# Fitting a nanobody to a streptococcal surface protein

An exposed protein surface poses a chemical problem: its polar groups already have water as a partner, and a binder must offer something at least as good. This site, on a cell wall surface anchor family protein from Streptococcus, mixes such groups with nonpolar side chains across strands and charged loops.

Target sequence: MRHFRPTLVSVNYSNGNYRFDNLAKYNADGSEISYTVEEFDVPFGYEVSYDQSHLNITNTYKPSVISVEGIKIWNYGDDQDGKRPTSITVNLLADGQKVAEKTVTAADNWKYRFTNLKEFKDELGADGQPVAINYTVTENSVVDYTAEVKGYDIVNTYTPKTVEISGLKTWHDGDN

Starting nanobody: EVQLVESGGGLVQAGGSLRLSCVASGIREMRAVHAWYRQPPGNERDWVATIDMWTKYVADSVKGRFTVSRDNAKNTLYLQMNSLEPEDTATYYCWDGKQLIWGQGTLVTVSS

Modelled complex:
Amino acid sequence: MRHFRPTLVSVNYSNGNYRFDNLAKYNADGSEISYTVEEFDVPFGYEVSYDQSHLNITNTYKPSVISVEGIKIWNYGDDQDGKRPTSITVNLLADGQKVAEKTVTAADNWKYRFTNLKEFKDELGADGQPVAINYTVTENSVVDYTAEVKGYDIVNTYTPKTVEISGLKTWHDGDN
Amino acid sequence: EVQLVESGGGLVQAGGSLRLSCVASGIREMRAVHAWYRQPPGNERDWVATIDMWTKYVADSVKGRFTVSRDNAKNTLYLQMNSLEPEDTATYYCWDGKQLIWGQGTLVTVSS
Repeated sequence: MRHFRPTLVSVNYSNGNYRFDNLAKYNADGSEISYTVEEFDVPFGYEVSYDQSHLNITNTYKPSVISVEGIKIWNYGDDQDGKRPTSITVNLLADGQKVAEKTVTAADNWKYRFTNLKEFKDELGADGQPVAINYTVTENSVVDYTAEVKGYDIVNTYTPKTVEISGLKTWHDGDN
Repeated sequence: EVQLVESGGGLVQAGGSLRLSCVASGIREMRAVHAWYRQPPGNERDWVATIDMWTKYVADSVKGRFTVSRDNAKNTLYLQMNSLEPEDTATYYCWDGKQLIWGQGTLVTVSS
């Protein structure tokens, strides 16, 4: 008794249904042909699976995910007039578009994390390779501080308030 | 070609609730980053909420009051808005991060 060996038929799964007509029913020896299917050109970010018959195809979206995390750094001088705020807001931008924010406090040890972020755009690049989503962060303005973003770390440096004064200096030599 | 159509806006009393809907046509759709923004009268468009496959982000100003969700079968993004306040008055827009497109907006007016 010979073991069963299914015949593979490939499909392009573009419209949700597929059909093959006029397939041979029998091998030359009179045994029935058992057919299975395989999807080619599975879209990027999808994982293909088949049921027990290997005739029903399911595409499941399973993108790669990453995290973005960083710390808030405060640069004080010895200036006792400048007080650190109790919180800051960190904005997350995906390719320049704000998509999330977090409030970060001293209770958080000035650390923040955005999790479960999609790593790649859904469309491949011109070279057929995945294209990473460019994540950046910004901070909402903090009074009296100048912000610098270094990767995902945010450094605020105290910028004291200033005033302008002016006046006139006059020389009077032996004259009143 | 993909279009986004918001609905569910209207006039509501403070403390009330509304559910906004954003229907996407022609989308293979639930893999895109989807977000809600709002534009108060005379102000810039402001981020409200984002939903990705596993994660929901909500602006701190509406946390606990607004919830974002999706219905894959209907290609629809939702924004549930509870405990509405007059400062929530705005035109609400949905955004599709894959297609980089905006809907036309739905006006929400919250009265005192």

All structures and binding effects here come from computation, not measurement. Residues are numbered sequentially along each chain, without antibody numbering. Each variant is built on and compared with the working design, the best so far.

## R31L and W95H

Problem: The binder's R31, in CDR1, rests against target Y61, while W95, in CDR3, covers target Q97 and V99. Can leucine and histidine replace them?

Solution: The pair is predicted to impair binding severely and is dropped. No reliable pose emerges, so contacts cannot explain the loss.

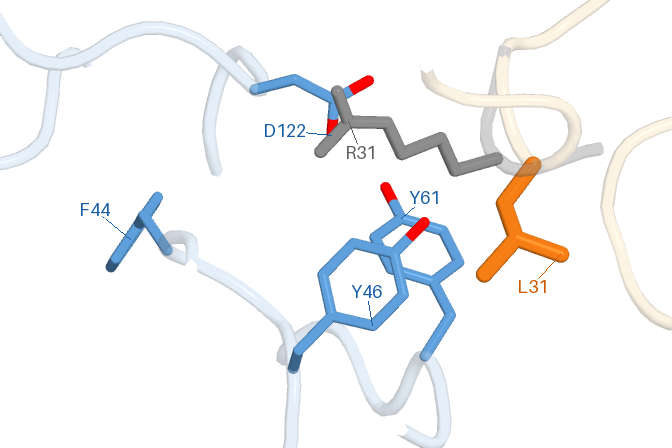
R31L overlaid on the earlier pose near target Y46 and Y61, with the old side chain gray, the new one orange and target residues blue. Each close-up shows one of several predicted models, with close polar atoms joined by dashes; the text follows the consensus of the predictions, so the two can differ.

## K98Q

Problem: K98, in CDR3, lies against target D122. What happens with neutral glutamine?

Solution: Predicted binding improves greatly, and K98Q enters the working design. Q98 packs along target K121, D122 and E123, making backbone-mediated hydrogen bonds with the first two. A neutral amide may suit this loop of mixed charges better than lysine.

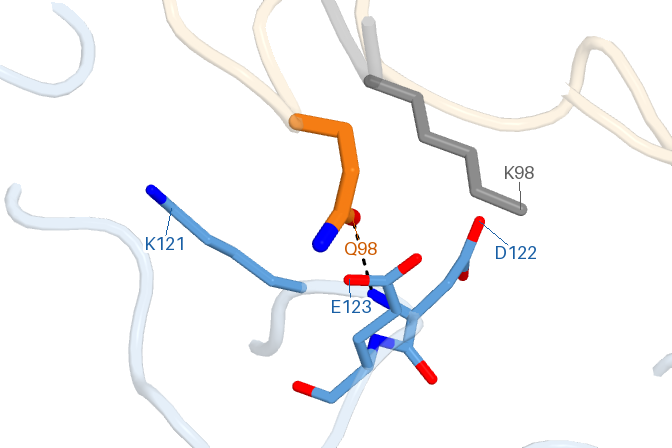
K98Q beside target K121, D122 and E123.

## A32N and D52N

Problem: A32, in CDR1, grazes target D122, and D52, in CDR2, hydrogen-bonds to the backbone of target K118. How do two asparagines fare?

Solution: Together they are expected to help, and both are carried forward. N52 keeps the backbone bond, adds one to target Y135 and packs on target L117, while N32 makes only glancing contacts. That suggests a larger role for N52, but neither mutation is tested alone.

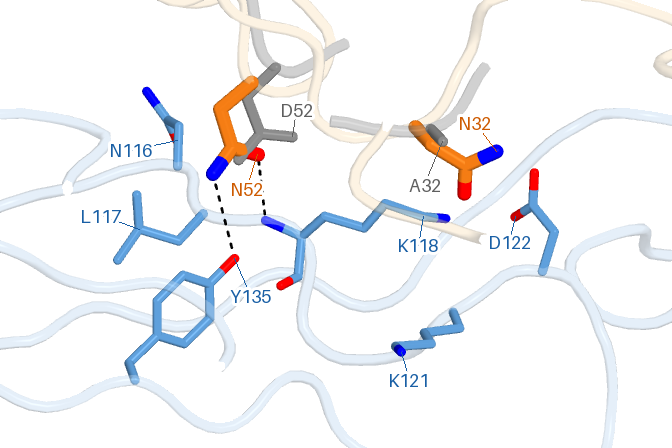
D52N and A32N near target L117, K118, D122 and Y135.

## V33M and T50N

Problem: V33, in CDR1, brushes target V99, I133 and Y135. T50, in CDR2, packs on target V99 and hydrogen-bonds to its backbone. Is there room for methionine and asparagine?

Solution: This variant is expected to hurt badly and is set aside. M33 packs on target A94, V99 and Y135, but position 50 loses its backbone bond and binder N52 loses its bond to Y135. The extra packing may not repay those losses.

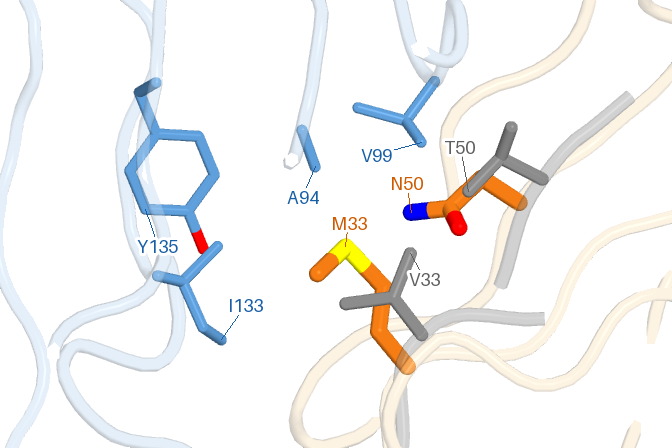
V33M and T50N near target A94, V99 and Y135.

## V33T

Problem: Can threonine, similar in size but polar, take over V33's light contacts with target V99, I133 and Y135?

Solution: Predicted binding is about the same, so valine stays. T33 only skims target K118. Binder N52 trades its contacts for a backbone bond to target N116, apparently at little net cost.

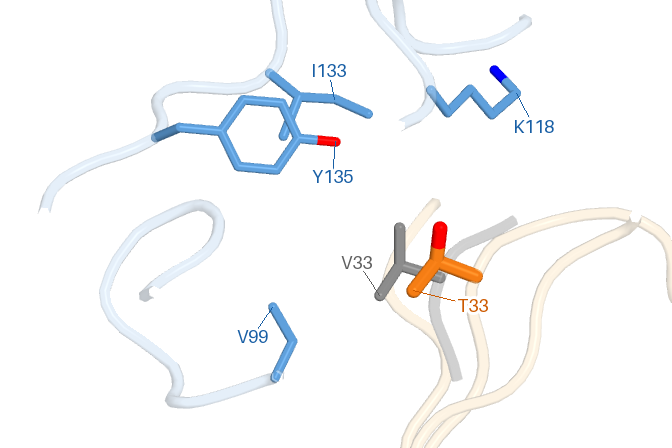
V33T near target V99, K118, I133 and Y135.

## T55R

Problem: T55, in CDR2, sits lightly against target T115 and N116. What does a long, positive arginine do here?

Solution: It is predicted to impair binding sharply, and threonine remains. Without a dependable pose, the cause is unclear.

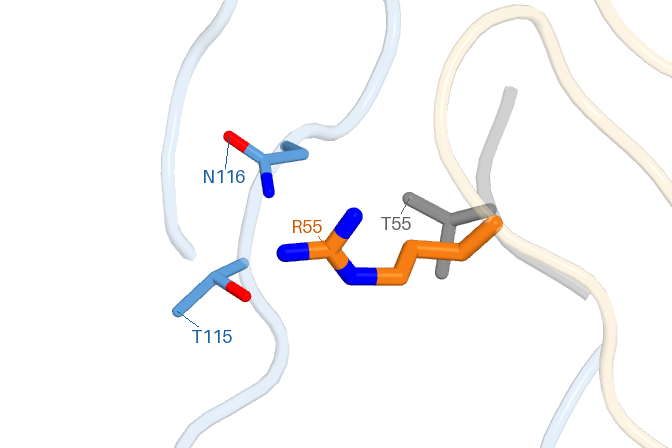
T55R overlaid on the earlier pose beside target T115 and N116.

## R31K and Y57H

Problem: In the working design, R31 hydrogen-bonds to target Y46 and packs on Y61. Y57, in CDR2, packs on target A100 and bonds to the T115 backbone. Will lysine and histidine serve?

Solution: Predicted binding falls steeply, and the pair is discarded. Both residues keep their packing but lose their hydrogen bonds, perhaps through shorter reach. Either mutation could be responsible.

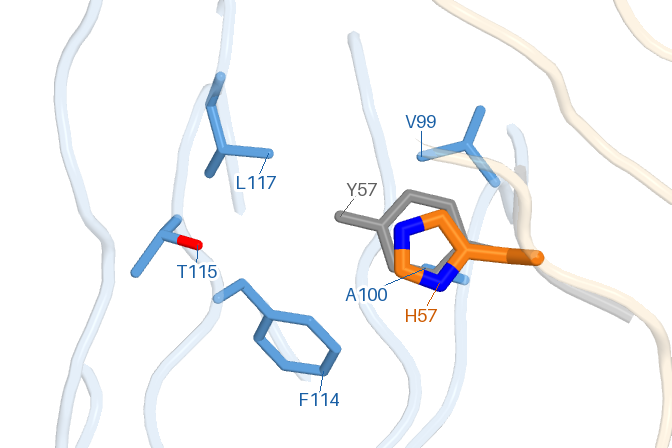
Y57H near target A100, T115 and L117.

## N52F

Problem: N52 packs on target L117 and hydrogen-bonds to Y135 and the K118 backbone. How does phenylalanine compare?

Solution: The mutation is expected to hurt, so N52 stays. F52 packs on target V99, L117 and Y135, but its ring cannot supply the hydrogen bonds, a likely cost.

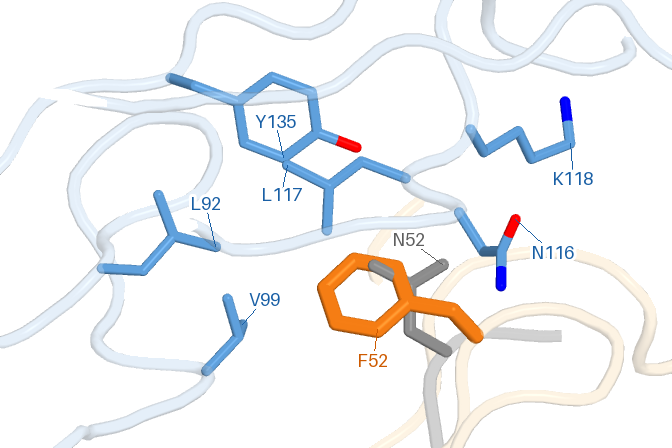
N52F among target V99, L117, K118 and Y135.

## L100Y

Problem: L100, in CDR3, leans on target D95. What about tyrosine, with its hydroxyl?

Solution: Tyrosine is predicted to impair binding and is not kept. It does hydrogen-bond to target D95, while binder N52 shifts toward target N116. V33T tolerates a similar shift, so the contacts do not fully explain this result.

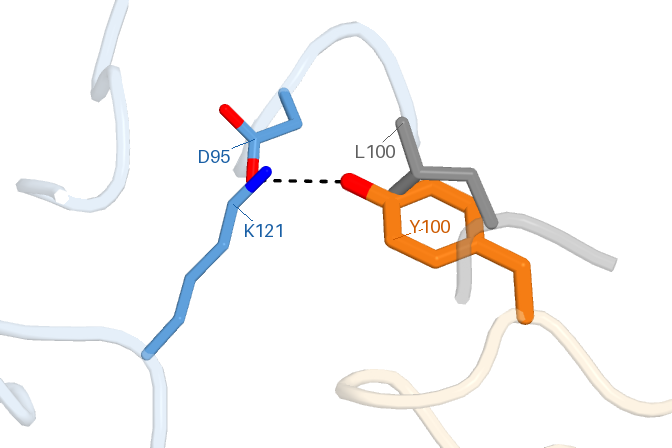
L100Y near target D95 and K121.

## N52Q and Y57F

Problem: N52 bonds to target K118 and Y135, and Y57 to the target's T115 backbone. What follows from lengthening the amide and removing the hydroxyl?

Solution: No appreciable change in binding is predicted, and the working design stands. Q52 preserves N52's contacts. F57 loses its bond but packs on target A100 and L117, so the hydroxyl seems dispensable in this pairing.

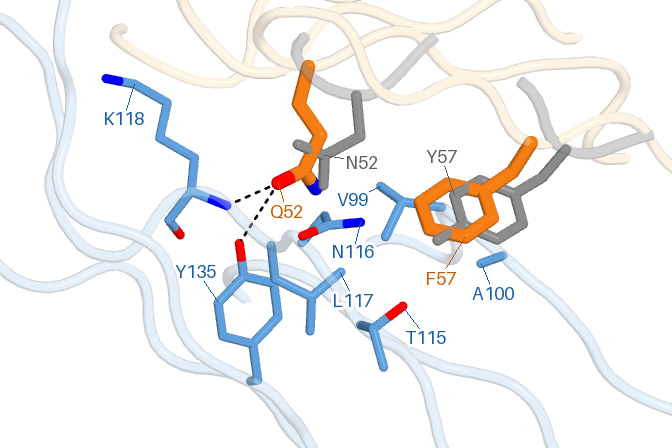
Y57F and N52Q near target A100, T115, L117, K118 and Y135.

## N32Y

Problem: N32 only grazes target K118, K121 and D122. Does tyrosine suit this spot?

Solution: Binding is expected to suffer, so asparagine remains. Y32 packs on target D122, but binder Q98 loses target E123 and binder W54 moves from target Y61 to V65. The bulky ring may unsettle these contacts.

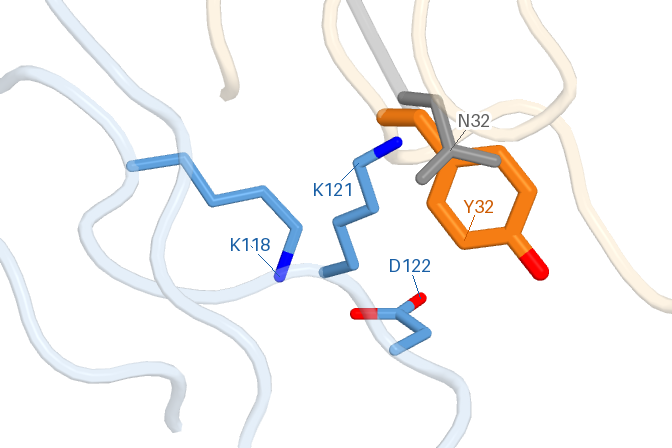
N32Y beside target K118, K121 and D122.

## W95F and L100F

Problem: W95 spans target Q97 and V99, and L100 meets target D95. Can phenylalanine fill both roles?

Solution: A large loss in binding is predicted, and neither mutation is kept. F100 touches target D95 and Q97, while F95 retains Q97 but loses V99. Tryptophan's breadth may matter, though the two effects cannot be separated.

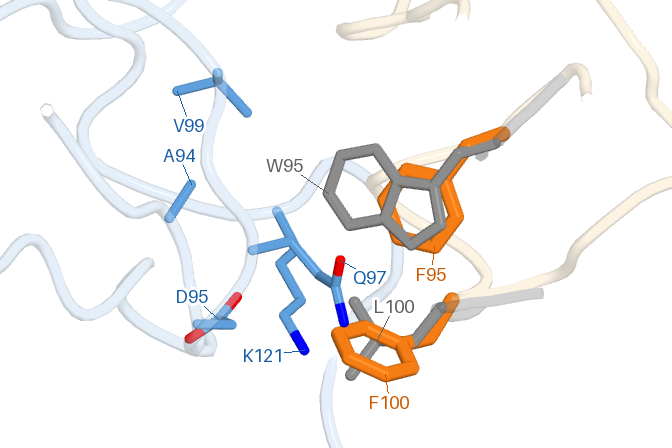
W95F and L100F near target D95, Q97 and V99.

## N52L

Problem: N52 combines packing on target L117 with bonds to K118 and Y135. How does similarly sized leucine perform?

Solution: Leucine is predicted to impair binding, leaving N52 in place. L52 packs on target L117 and K118 without either hydrogen bond. As with phenylalanine, packing seems a poor substitute for an amide.

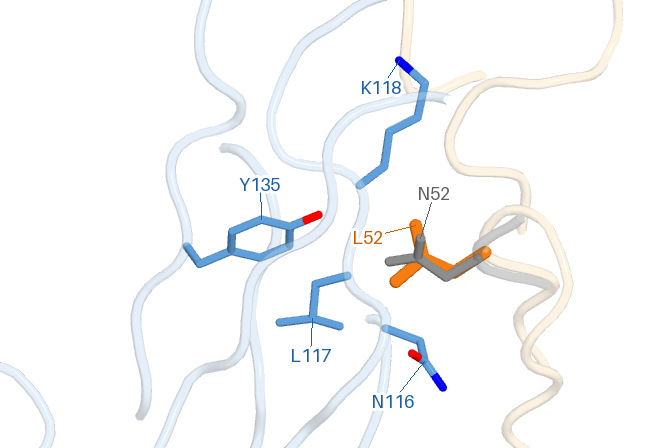
N52L near target L117, K118 and Y135.

## M53A and L100H

Problem: M53, in CDR2, touches target P63, V65 and K118, and L100 touches target D95. What do alanine and histidine change?

Solution: Predicted binding holds roughly level, and the working design is unchanged. A53 retains only target K118, and H100 has no persistent contact. The lost packing may be minor, or offset by new contacts between binder Y37 and target Q97.

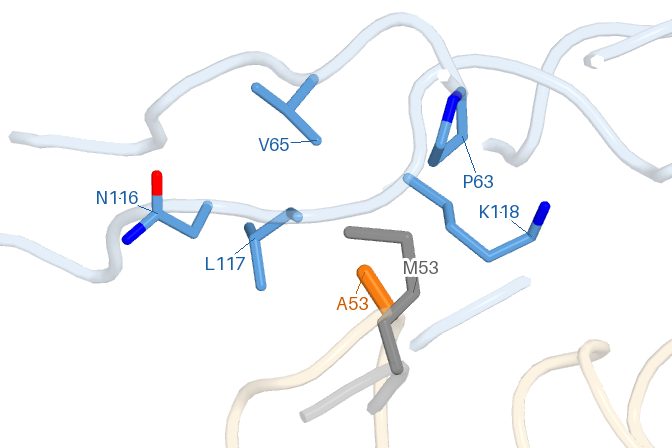
M53A near target P63, V65 and K118.

## R31S

Problem: R31 reaches target Y46 and Y61. Is a small, polar serine enough?

Solution: This single mutation is expected to hurt greatly, so arginine stays. S31 loses both tyrosines and merely brushes target D122. Arginine's reach and guanidinium group probably matter, consistent with the paired variants containing leucine or lysine here.

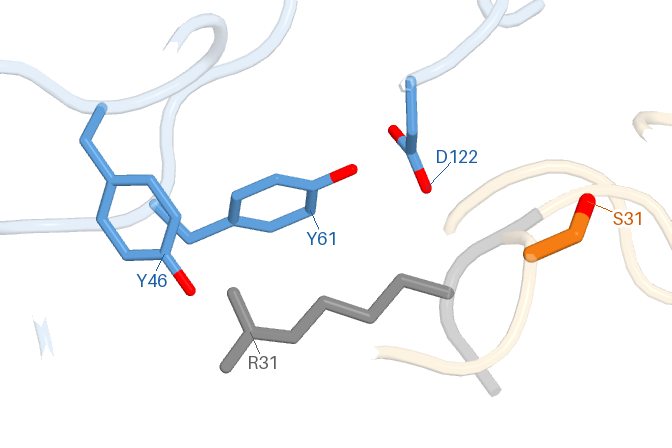
R31S near target Y46, Y61 and D122.

## G97E and L100E

Problem: G97, in CDR3, lightly contacts target D95 and K121, and L100 packs on D95. How are two glutamates received?

Solution: They are predicted to impair binding and are not adopted. E97 packs on target I133 and E100 forms a salt bridge with target K121, but both sit near the target's negative D95. Repulsion may outweigh the gains.

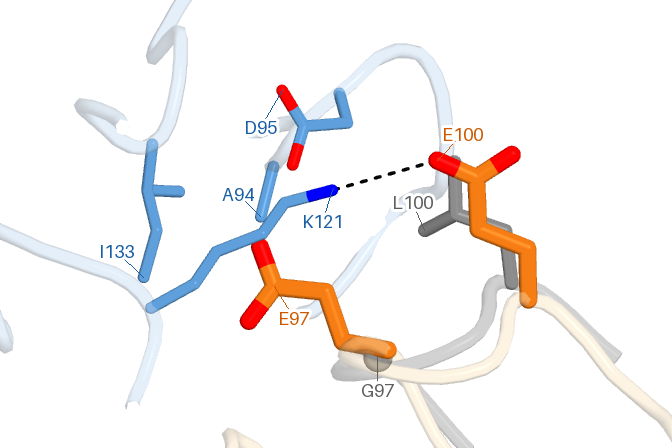
G97E and L100E near target D95, K121 and I133.

## The final design

The best design carries A32N, D52N and K98Q. It is predicted to bind far better than the start, with a confidently modelled interface.

Final sequence: EVQLVESGGGLVQAGGSLRLSCVASGIREMRNVHAWYRQPPGNERDWVATINMWTKYVADSVKGRFTVSRDNAKNTLYLQMNSLEPEDTATYYCWDGQQLIWGQGTLVTVSS

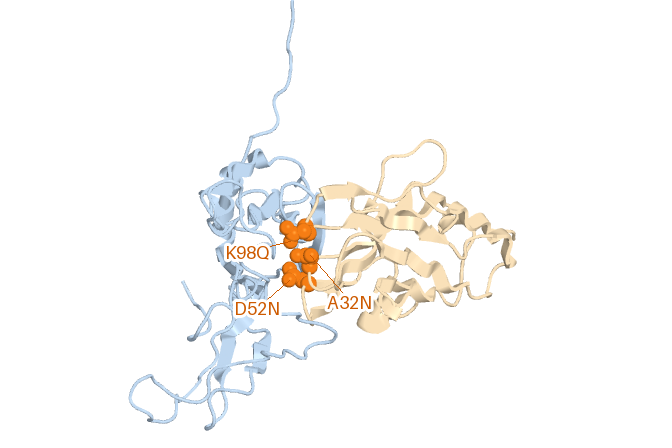
The final complex, with the target pale blue, the binder pale orange and the mutated side chains as orange spheres.

## What this target wants

The predictions favor arginine at binder position 31, against target Y46 and Y61, and neutral glutamine at 98, along the target's K121 to E123 loop. At 52 they favor an amide able to bond to target Y135 and the K118 backbone.

In the model, binder Y37, W47, T50, Y57 and W95 hold the target strand from Q97 to E101. Paired mutations tentatively support keeping threonine at 50 and tryptophan at 95, while the framework residues Y37 and W47 are untested.

The predictions disfavor purely nonpolar side chains at 52, serine at 31, tyrosine at 32 or 100, arginine at 55, and a pair of glutamates near target D95.